The target was a polymer-forming cytoskeletal protein from Cohnella, or possibly one domain of it. The site lay across a row of strands and their adjoining loops, with a mix of charged, small polar and hydrophobic residues.

Target sequence: MTMAIPANNGNMRLVGETTMNGGTFGRITIIGESKLNGATECESFSCTGNSEVDGDLTAGKLKVIGELEIAGDLKARSVSVTGETRVKGGAQGDLLNVRGGEFAVGADCEFEEIKVYGAIRAGGLLSADRMELRLFGGSLASEIGGGHILIKMSKKLAIKKLFSLHDFGTIKVGTIEGDTIELEHTAADVVRGNRVTIGPGCEIGRVEYRGELKVSAKAKVGSQARVE

The starting design was a helical minibinder of 87 residues: MKKKKESEAMVKLIEAFKKYLDKLDELDDEDAHFAQMMFSKVVKAAVKAGGSNDDDSDEDYDEFYEEVRKLLSFLQSNDPLKKALNN

Co-folded model of the target and the binder:
Amino acid sequence: MTMAIPANNGNMRLVGETTMNGGTFGRITIIGESKLNGATECESFSCTGNSEVDGDLTAGKLKVIGELEIAGDLKARSVSVTGETRVKGGAQGDLLNVRGGEFAVGADCEFEEIKVYGAIRAGGLLSADRMELRLFGGSLASEIGGGHILIKMSKKLAIKKLFSLHDFGTIKVGTIEGDTIELEHTAADVVRGNRVTIGPGCEIGRVEYRGELKVSAKAKVGSQARVE
Amino acid sequence: MKKKKESEAMVKLIEAFKKYLDKLDELDDEDAHFAQMMFSKVVKAAVKAGGSNDDDSDEDYDEFYEEVRKLLSFLQSNDPLKKALNN
Repeated sequence: MTMAIPANNGNMRLVGETTMNGGTFGRITIIGESKLNGATECESFSCTGNSEVDGDLTAGKLKVIGELEIAGDLKARSVSVTGETRVKGGAQGDLLNVRGGEFAVGADCEFEEIKVYGAIRAGGLLSADRMELRLFGGSLASEIGGGHILIKMSKKLAIKKLFSLHDFGTIKVGTIEGDTIELEHTAADVVRGNRVTIGPGCEIGRVEYRGELKVSAKAKVGSQARVE
Repeated sequence: MKKKKESEAMVKLIEAFKKYLDKLDELDDEDAHFAQMMFSKVVKAAVKAGGSNDDDSDEDYDEFYEEVRKLLSFLQSNDPLKKALNN
């Protein structure tokens, strides 16, 4: 008799097509298709393939290669996504790193640092002390907040042709507020900051800045005001 | 039985792809990040093909091969690992 006791603090390796209940675990490693029924807590969650968690997910580290859907909230210290991850609730943690793909959150998305190569969508506030978005897919947030915000569009033509993407590399936001803000190909109603650069392809309703403002000749800004 | 063997082969292929993706993780370059996204689509399709029922198997393998073809086409002109070796 050999028995792994996977209930609490156990490590789990799921290969192929699997289904299991949620719970508390150490390291969860998934290769293939997996469904976890219920809230799941673990030290690390690594999935390669197509997985879903039918509940909240709390992890120290989350690494996704392929597709992951979380029906509830995501809380993770570190998130690395290659492919697609969708969180129906909110997401929070320390580091969000979308290395190539899309990350979608139904509510607020709050990390200390957000780095995206691809696309990001938030139903509410997208927030980080440091935010670097390098976009090659359509992105969306209700509000963006942070200290240092950099949003750029990928200009790689081979990528655009291969994926046939509409809204390639653009983002739409209601309000962007931060200290240092540099934007390209961003549509926003209001931008507020200390040092603000409005680059090519931007369409901004109003900019309020404290220190300095630079506006590209290829940008559209409705109004601008220096404030205290 | 046939589907079980195909699923096991697809899992082994996914593990090999994961090793290559780990090497791409070491690069911070636009082509590497896009290649990672394309590899993830191949992985997704491989898993789907290995786990699908009998009715969908040919369509799932066609999708997998299409994603592989797209990836190879991109790498032919934009191989981030070759670019990294050349500076």

All structures and binding effects described here came from prediction, and none was measured in a laboratory.

## Candidate 1: S40K

Ser40, in the binder's second helix, rested against the target's Thr82. With S40K, the binder ended up with far worse predicted binding and no reliable pose. A long, charged lysine probably did not fit where serine had. The starting design remained the running best.

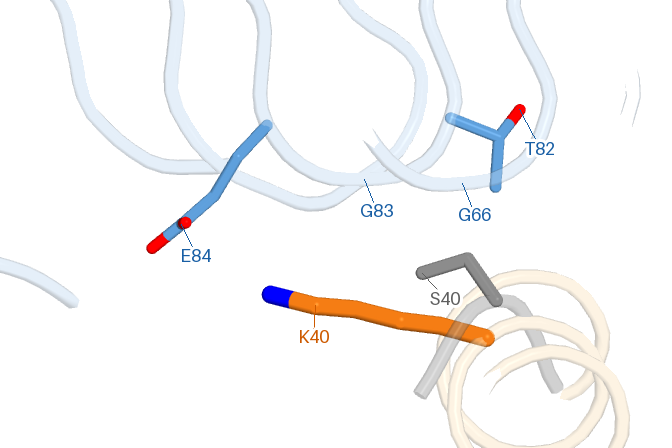
S40K near the target's Thr82 and Glu84, with the old side chain gray, the new one orange and target residues blue, as in all the close-ups. In every panel, a dashed line is a polar contact in that particular model; some don't hold up in repeat predictions, and the text doesn't count them.

## Candidate 2: E30R

Glu30, early in the second helix, hydrogen-bonded to the target's Ser154. Once E30R was made, predicted recognition of the target deteriorated sharply. The binder could not be placed with confidence, perhaps because arginine brought positive charge close to the target's Lys155 and Lys156. The mutation was dropped.

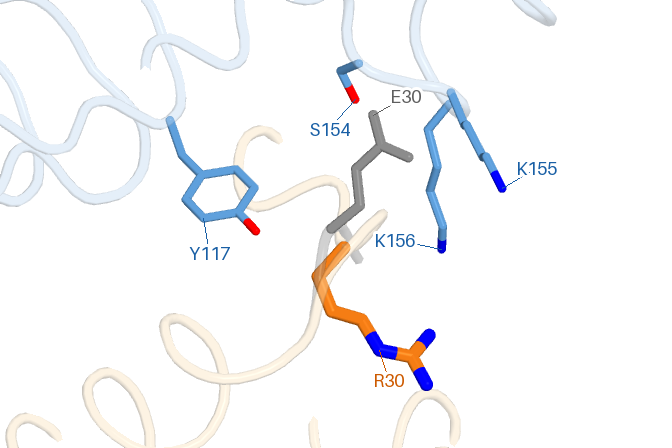
E30R with the target's Ser154, Lys155 and Lys156.

## Candidate 3: V11L

Val11, in the first helix, packed against the target's Val15. The V11L mutant showed enhanced binding in the prediction and became the running best. Leu11 lay against the target's Gly16, and the binder's Glu30 gained packing on Lys156, although its Ile14 and Phe34 lost contacts. The longer side chain may have reached this part of the site more easily.

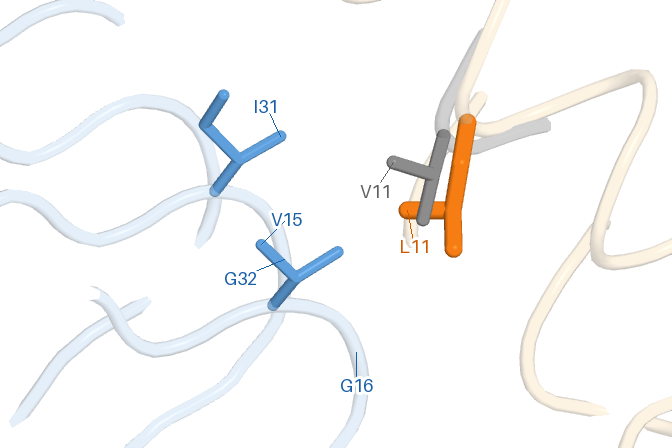
V11L with the target's Val15, Gly16 and Ile31.

## Candidate 4: V43L

Val43, in the second helix, sat against the target's Thr48. V43L left the modelled hold on the target looser than that of the running best. Leucine still touched Thr48, but the binder's Glu30 lost its hydrogen bond to Ser154. The extra bulk may have nudged the helix, and valine was kept.

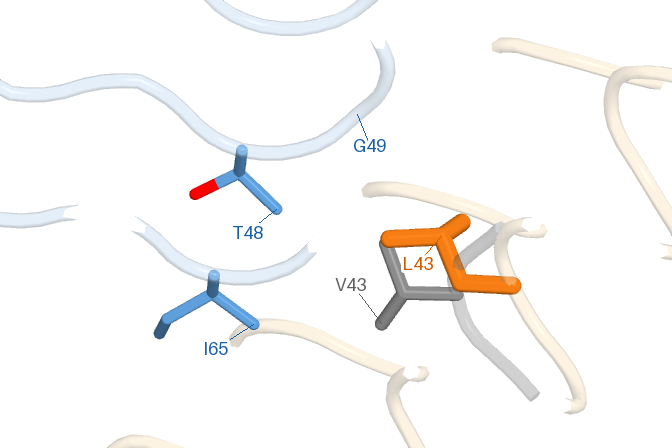
V43L with the target's Thr48, Gly49 and Ile65.

## Candidate 5: I14L

In the running best, Ile14 of the first helix only grazed the target's Ile31 and Thr48. When I14L was applied, predicted binding went down steeply. Leu14 made no lasting target contact, and the binder's Leu11, Leu21 and Asp25 lost packing, despite gains by its Phe34 and Phe39. Isoleucine's shape may have helped seat the helix, since its own contacts hardly explained so large a loss. It was retained.

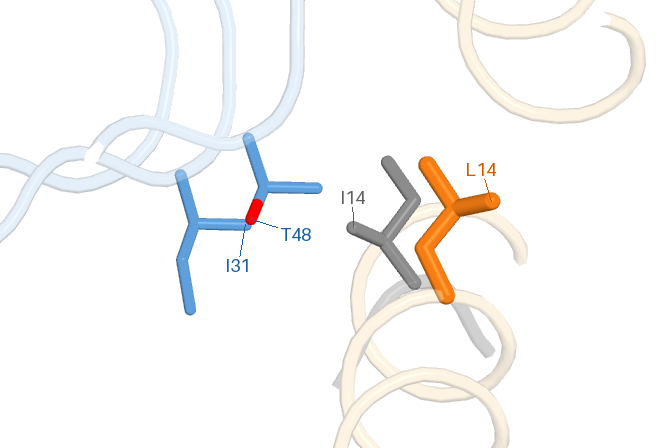
I14L with the target's Ile31 and Thr48.

## Candidate 6: D22N

Asp22, in the first helix, formed a salt bridge with the target's Lys63. Carrying D22N, the binder was predicted to attach far less firmly, and it found no dependable pose. Asparagine is similar in size but neutral, which pointed to the lost charge as the cause. Asp22 stayed.

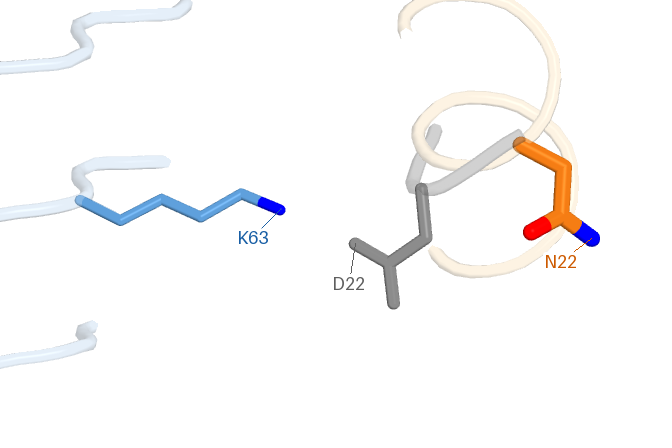
D22N, laid onto the earlier design's pose, with the target's Lys63.

## Candidate 7: E15L

Glu15, in the first helix, packed on the target's Ile31. As for E15L, the binder ended up binding worse in the model. Leucine only brushed Ile31, and the binder's Leu11 came off Gly16. Glutamate may have better suited a spot near the target's Arg13, its salt-bridge partner in the starting design, and it was kept.

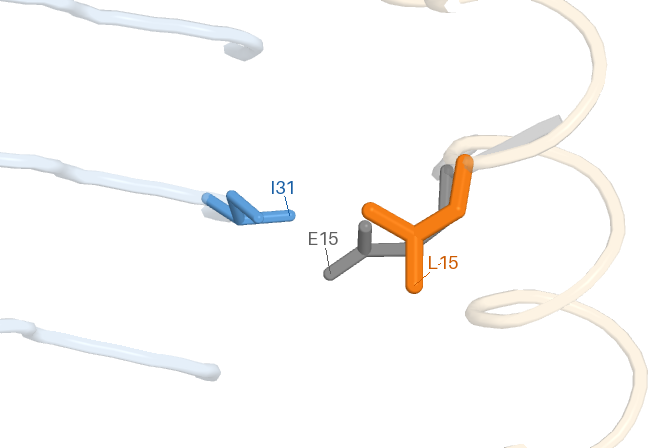
E15L with the target's Ile31.

## Candidate 8: L11Q

The binder's Leu11 rested on the target's Gly16. With L11Q, predicted recognition continued essentially unaltered. Glutamine made only glancing contact with the target's Val15, and the binder's Asp25 lost its salt bridge to Lys63. Since glutamine roughly matched leucine, which had beaten valine, reach may have mattered more here than hydrophobicity. The running best kept Leu11.

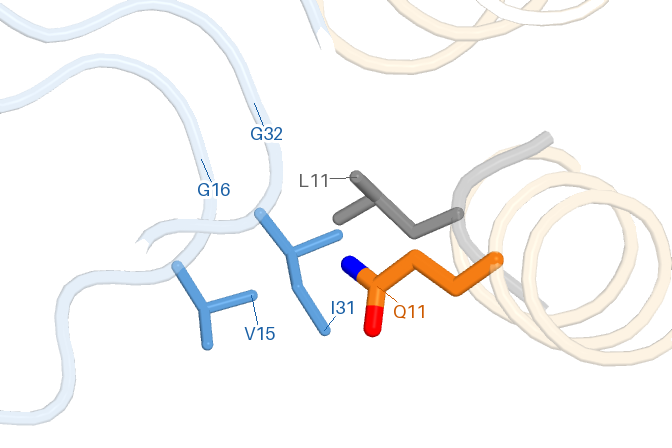
L11Q with the target's Val15, Gly16 and Ile31.

## Candidate 9: M37S

Met37, in the second helix, lay against the target's loop residues Gly100 and Phe136. In the M37S mutant, computed binding was greatly diminished, with no trustworthy pose. Serine was probably too short and polar to cover the glycine backbone and aromatic ring, so methionine stayed.

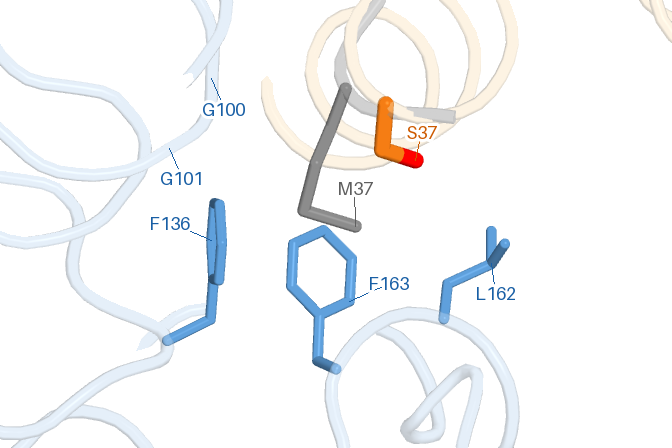
M37S with the target's Gly100, Gly101 and Phe136.

## Candidate 10: D22T

This mutation returned to the binder's Asp22, the salt-bridge partner of the target's Lys63. D22T left the predicted hold far looser than that of the running best and was discarded. No pose could be assigned with confidence. Threonine, like asparagine, is polar but uncharged, which strengthened the case that Lys63 needed an acidic partner here.

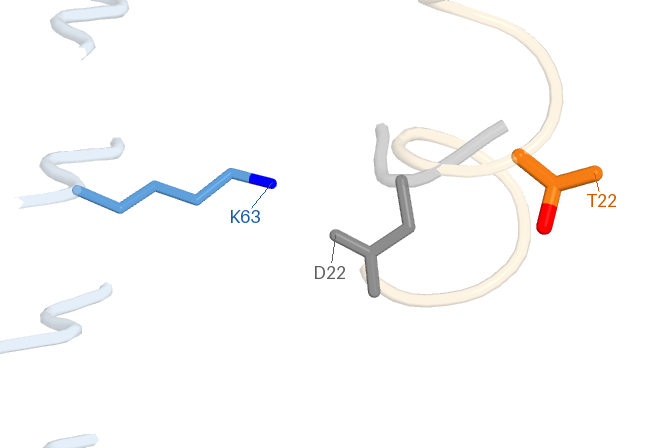
D22T, laid onto the earlier design's pose, with the target's Lys63.

## Candidate 11: F34Y

Phe34, in the second helix, lightly touched the target's Leu157 and Lys160. When F34Y was applied, modelled binding went down. Tyrosine packed on the target's Leu162, but the binder's Leu11, Asp25 and Gln36 lost packing elsewhere. Accommodating a hydroxyl beside hydrophobic residues may have displaced the binder. Phe34 was retained.

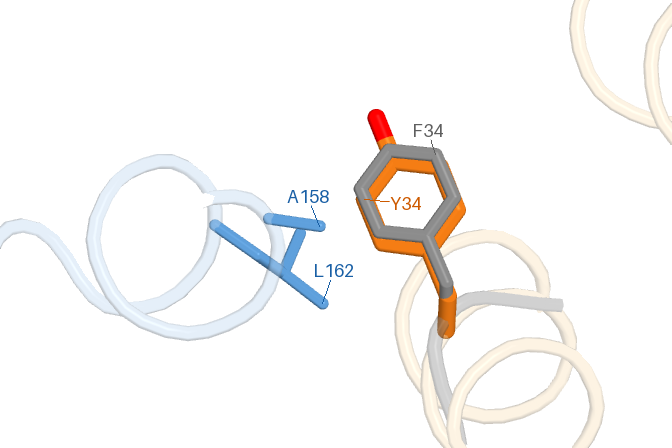
F34Y with the target's Ala158 and Leu162, the old binder laid onto the new pose.

## Candidate 12: E30R

E30R was now tried alongside Leu11. In this background, the binder's Glu30 packed along the target's Ser154, Lys155 and Lys156, hydrogen-bonding to the serine and to the backbone of both lysines. Carrying the mutation, the binder was again expected to attach much less firmly and had no reliable pose. Arginine probably could not accept those hydrogen bonds and was repelled by the lysines. Glu30 stayed.

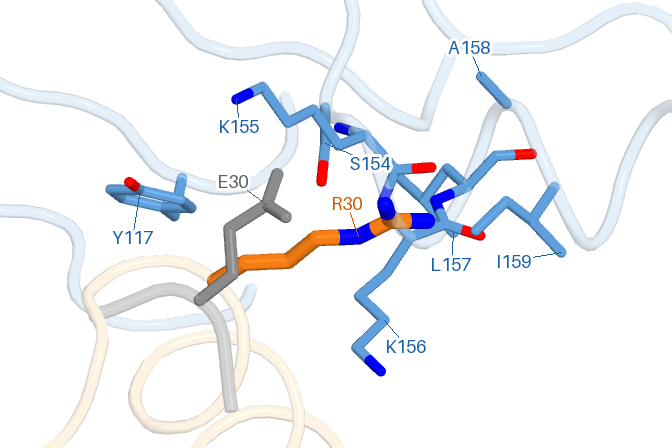
E30R, laid onto the earlier design's pose, with the target's Tyr117, Ser154, Lys155 and Lys156.

## Candidate 13: H33Y

His33, in the second helix, packed on the target's Arg99 and Tyr117 and hydrogen-bonded to the Arg99 backbone. With H33Y, the binder ended up with better predicted binding and became the running best. Tyrosine kept both packing partners without that hydrogen bond. The pose shifted, giving the binder's Leu24 a backbone hydrogen bond to Arg99 and taking its Leu21 off Ile65. Packing therefore seemed more important at position 33 than histidine's polar contact.

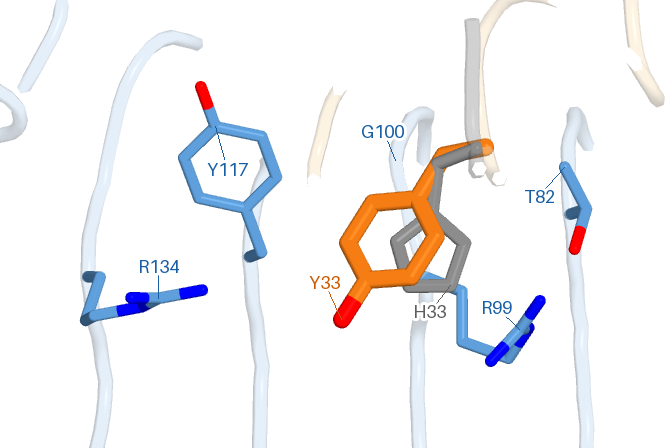
H33Y with the target's Arg99 and Tyr117, the old binder laid onto the new pose.

## Candidate 14: Y33I

The binder's new Tyr33 lay against the target's Arg99 and Tyr117. Once Y33I was made, predicted recognition improved further, and this candidate became the running best. Isoleucine touched the same residues, while another shift in pose brought the binder's Leu11 onto Val15 and Ile31, and its Glu15 onto Ile31. A ring was apparently unnecessary, and a compact hydrophobic side chain may have let both helices settle better.

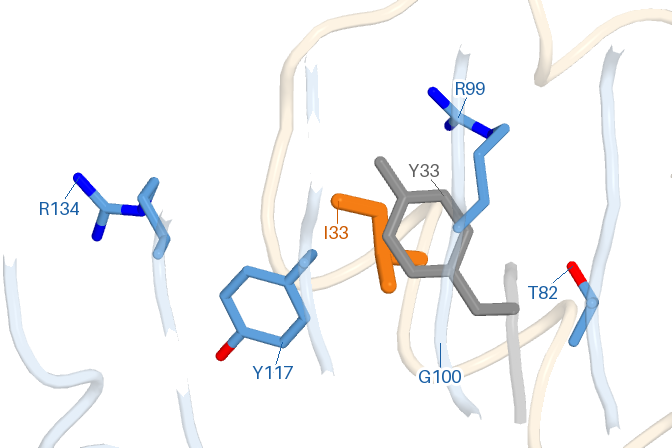
Y33I with the target's Arg99, Gly100 and Tyr117.

## Candidate 15: Q36S

Gln36, in the second helix, packed against the target's Arg99 and hydrogen-bonded to it. The Q36S mutant showed sharply diminished binding in the prediction and was set aside. Serine scarcely reached Thr82 or Arg99, and the binder's Lys18 and Asp25 lost hydrogen bonds to Ser46 and Ser80. Glutamine's length was probably needed to engage the arginine.

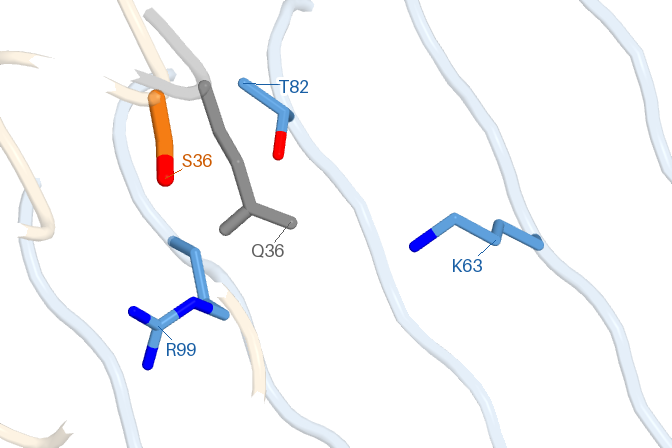
Q36S with the target's Lys63, Thr82 and Arg99.

## What the predictions favored

The best design overall was candidate 14, which differed from the start by V11L and H33I. Its modelled interface was confident, and its predicted binding was far better than the starting design's.

Final sequence: MKKKKESEAMLKLIEAFKKYLDKLDELDDEDAIFAQMMFSKVVKAAVKAGGSNDDDSDEDYDEFYEEVRKLLSFLQSNDPLKKALNN

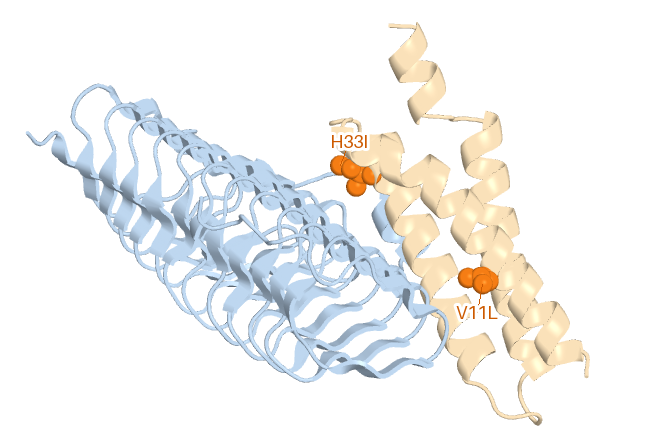
The final complex, with the target pale blue, the binder pale orange and the side chains that differ from the start as orange spheres.

The predictions favored acidic binder residues facing the target's basic ones: Asp22 at Lys63, Glu15 at Arg13 and Glu30 beside Lys156. Asp25 and Asp31 also formed salt bridges, with Lys63 and Arg99 and with Lys156 respectively, but were never varied.

Around the target's Arg99, the model preferred a compact hydrophobic residue at binder position 33, also touching Tyr117, and a long polar glutamine at 36. It favored methionine at 37 over Gly100 and Phe136, and valine at 43 against Thr48. Position 11, near the target's Val15, did better with leucine than valine and tolerated glutamine.

The changes to avoid, by these predictions, were removing the charge at binder positions 15 or 22, reversing it at 30, shortening 36 or 37 to serine, and placing lysine at 40. Even the conservative mutations I14L, F34Y and V43L weakened predicted binding.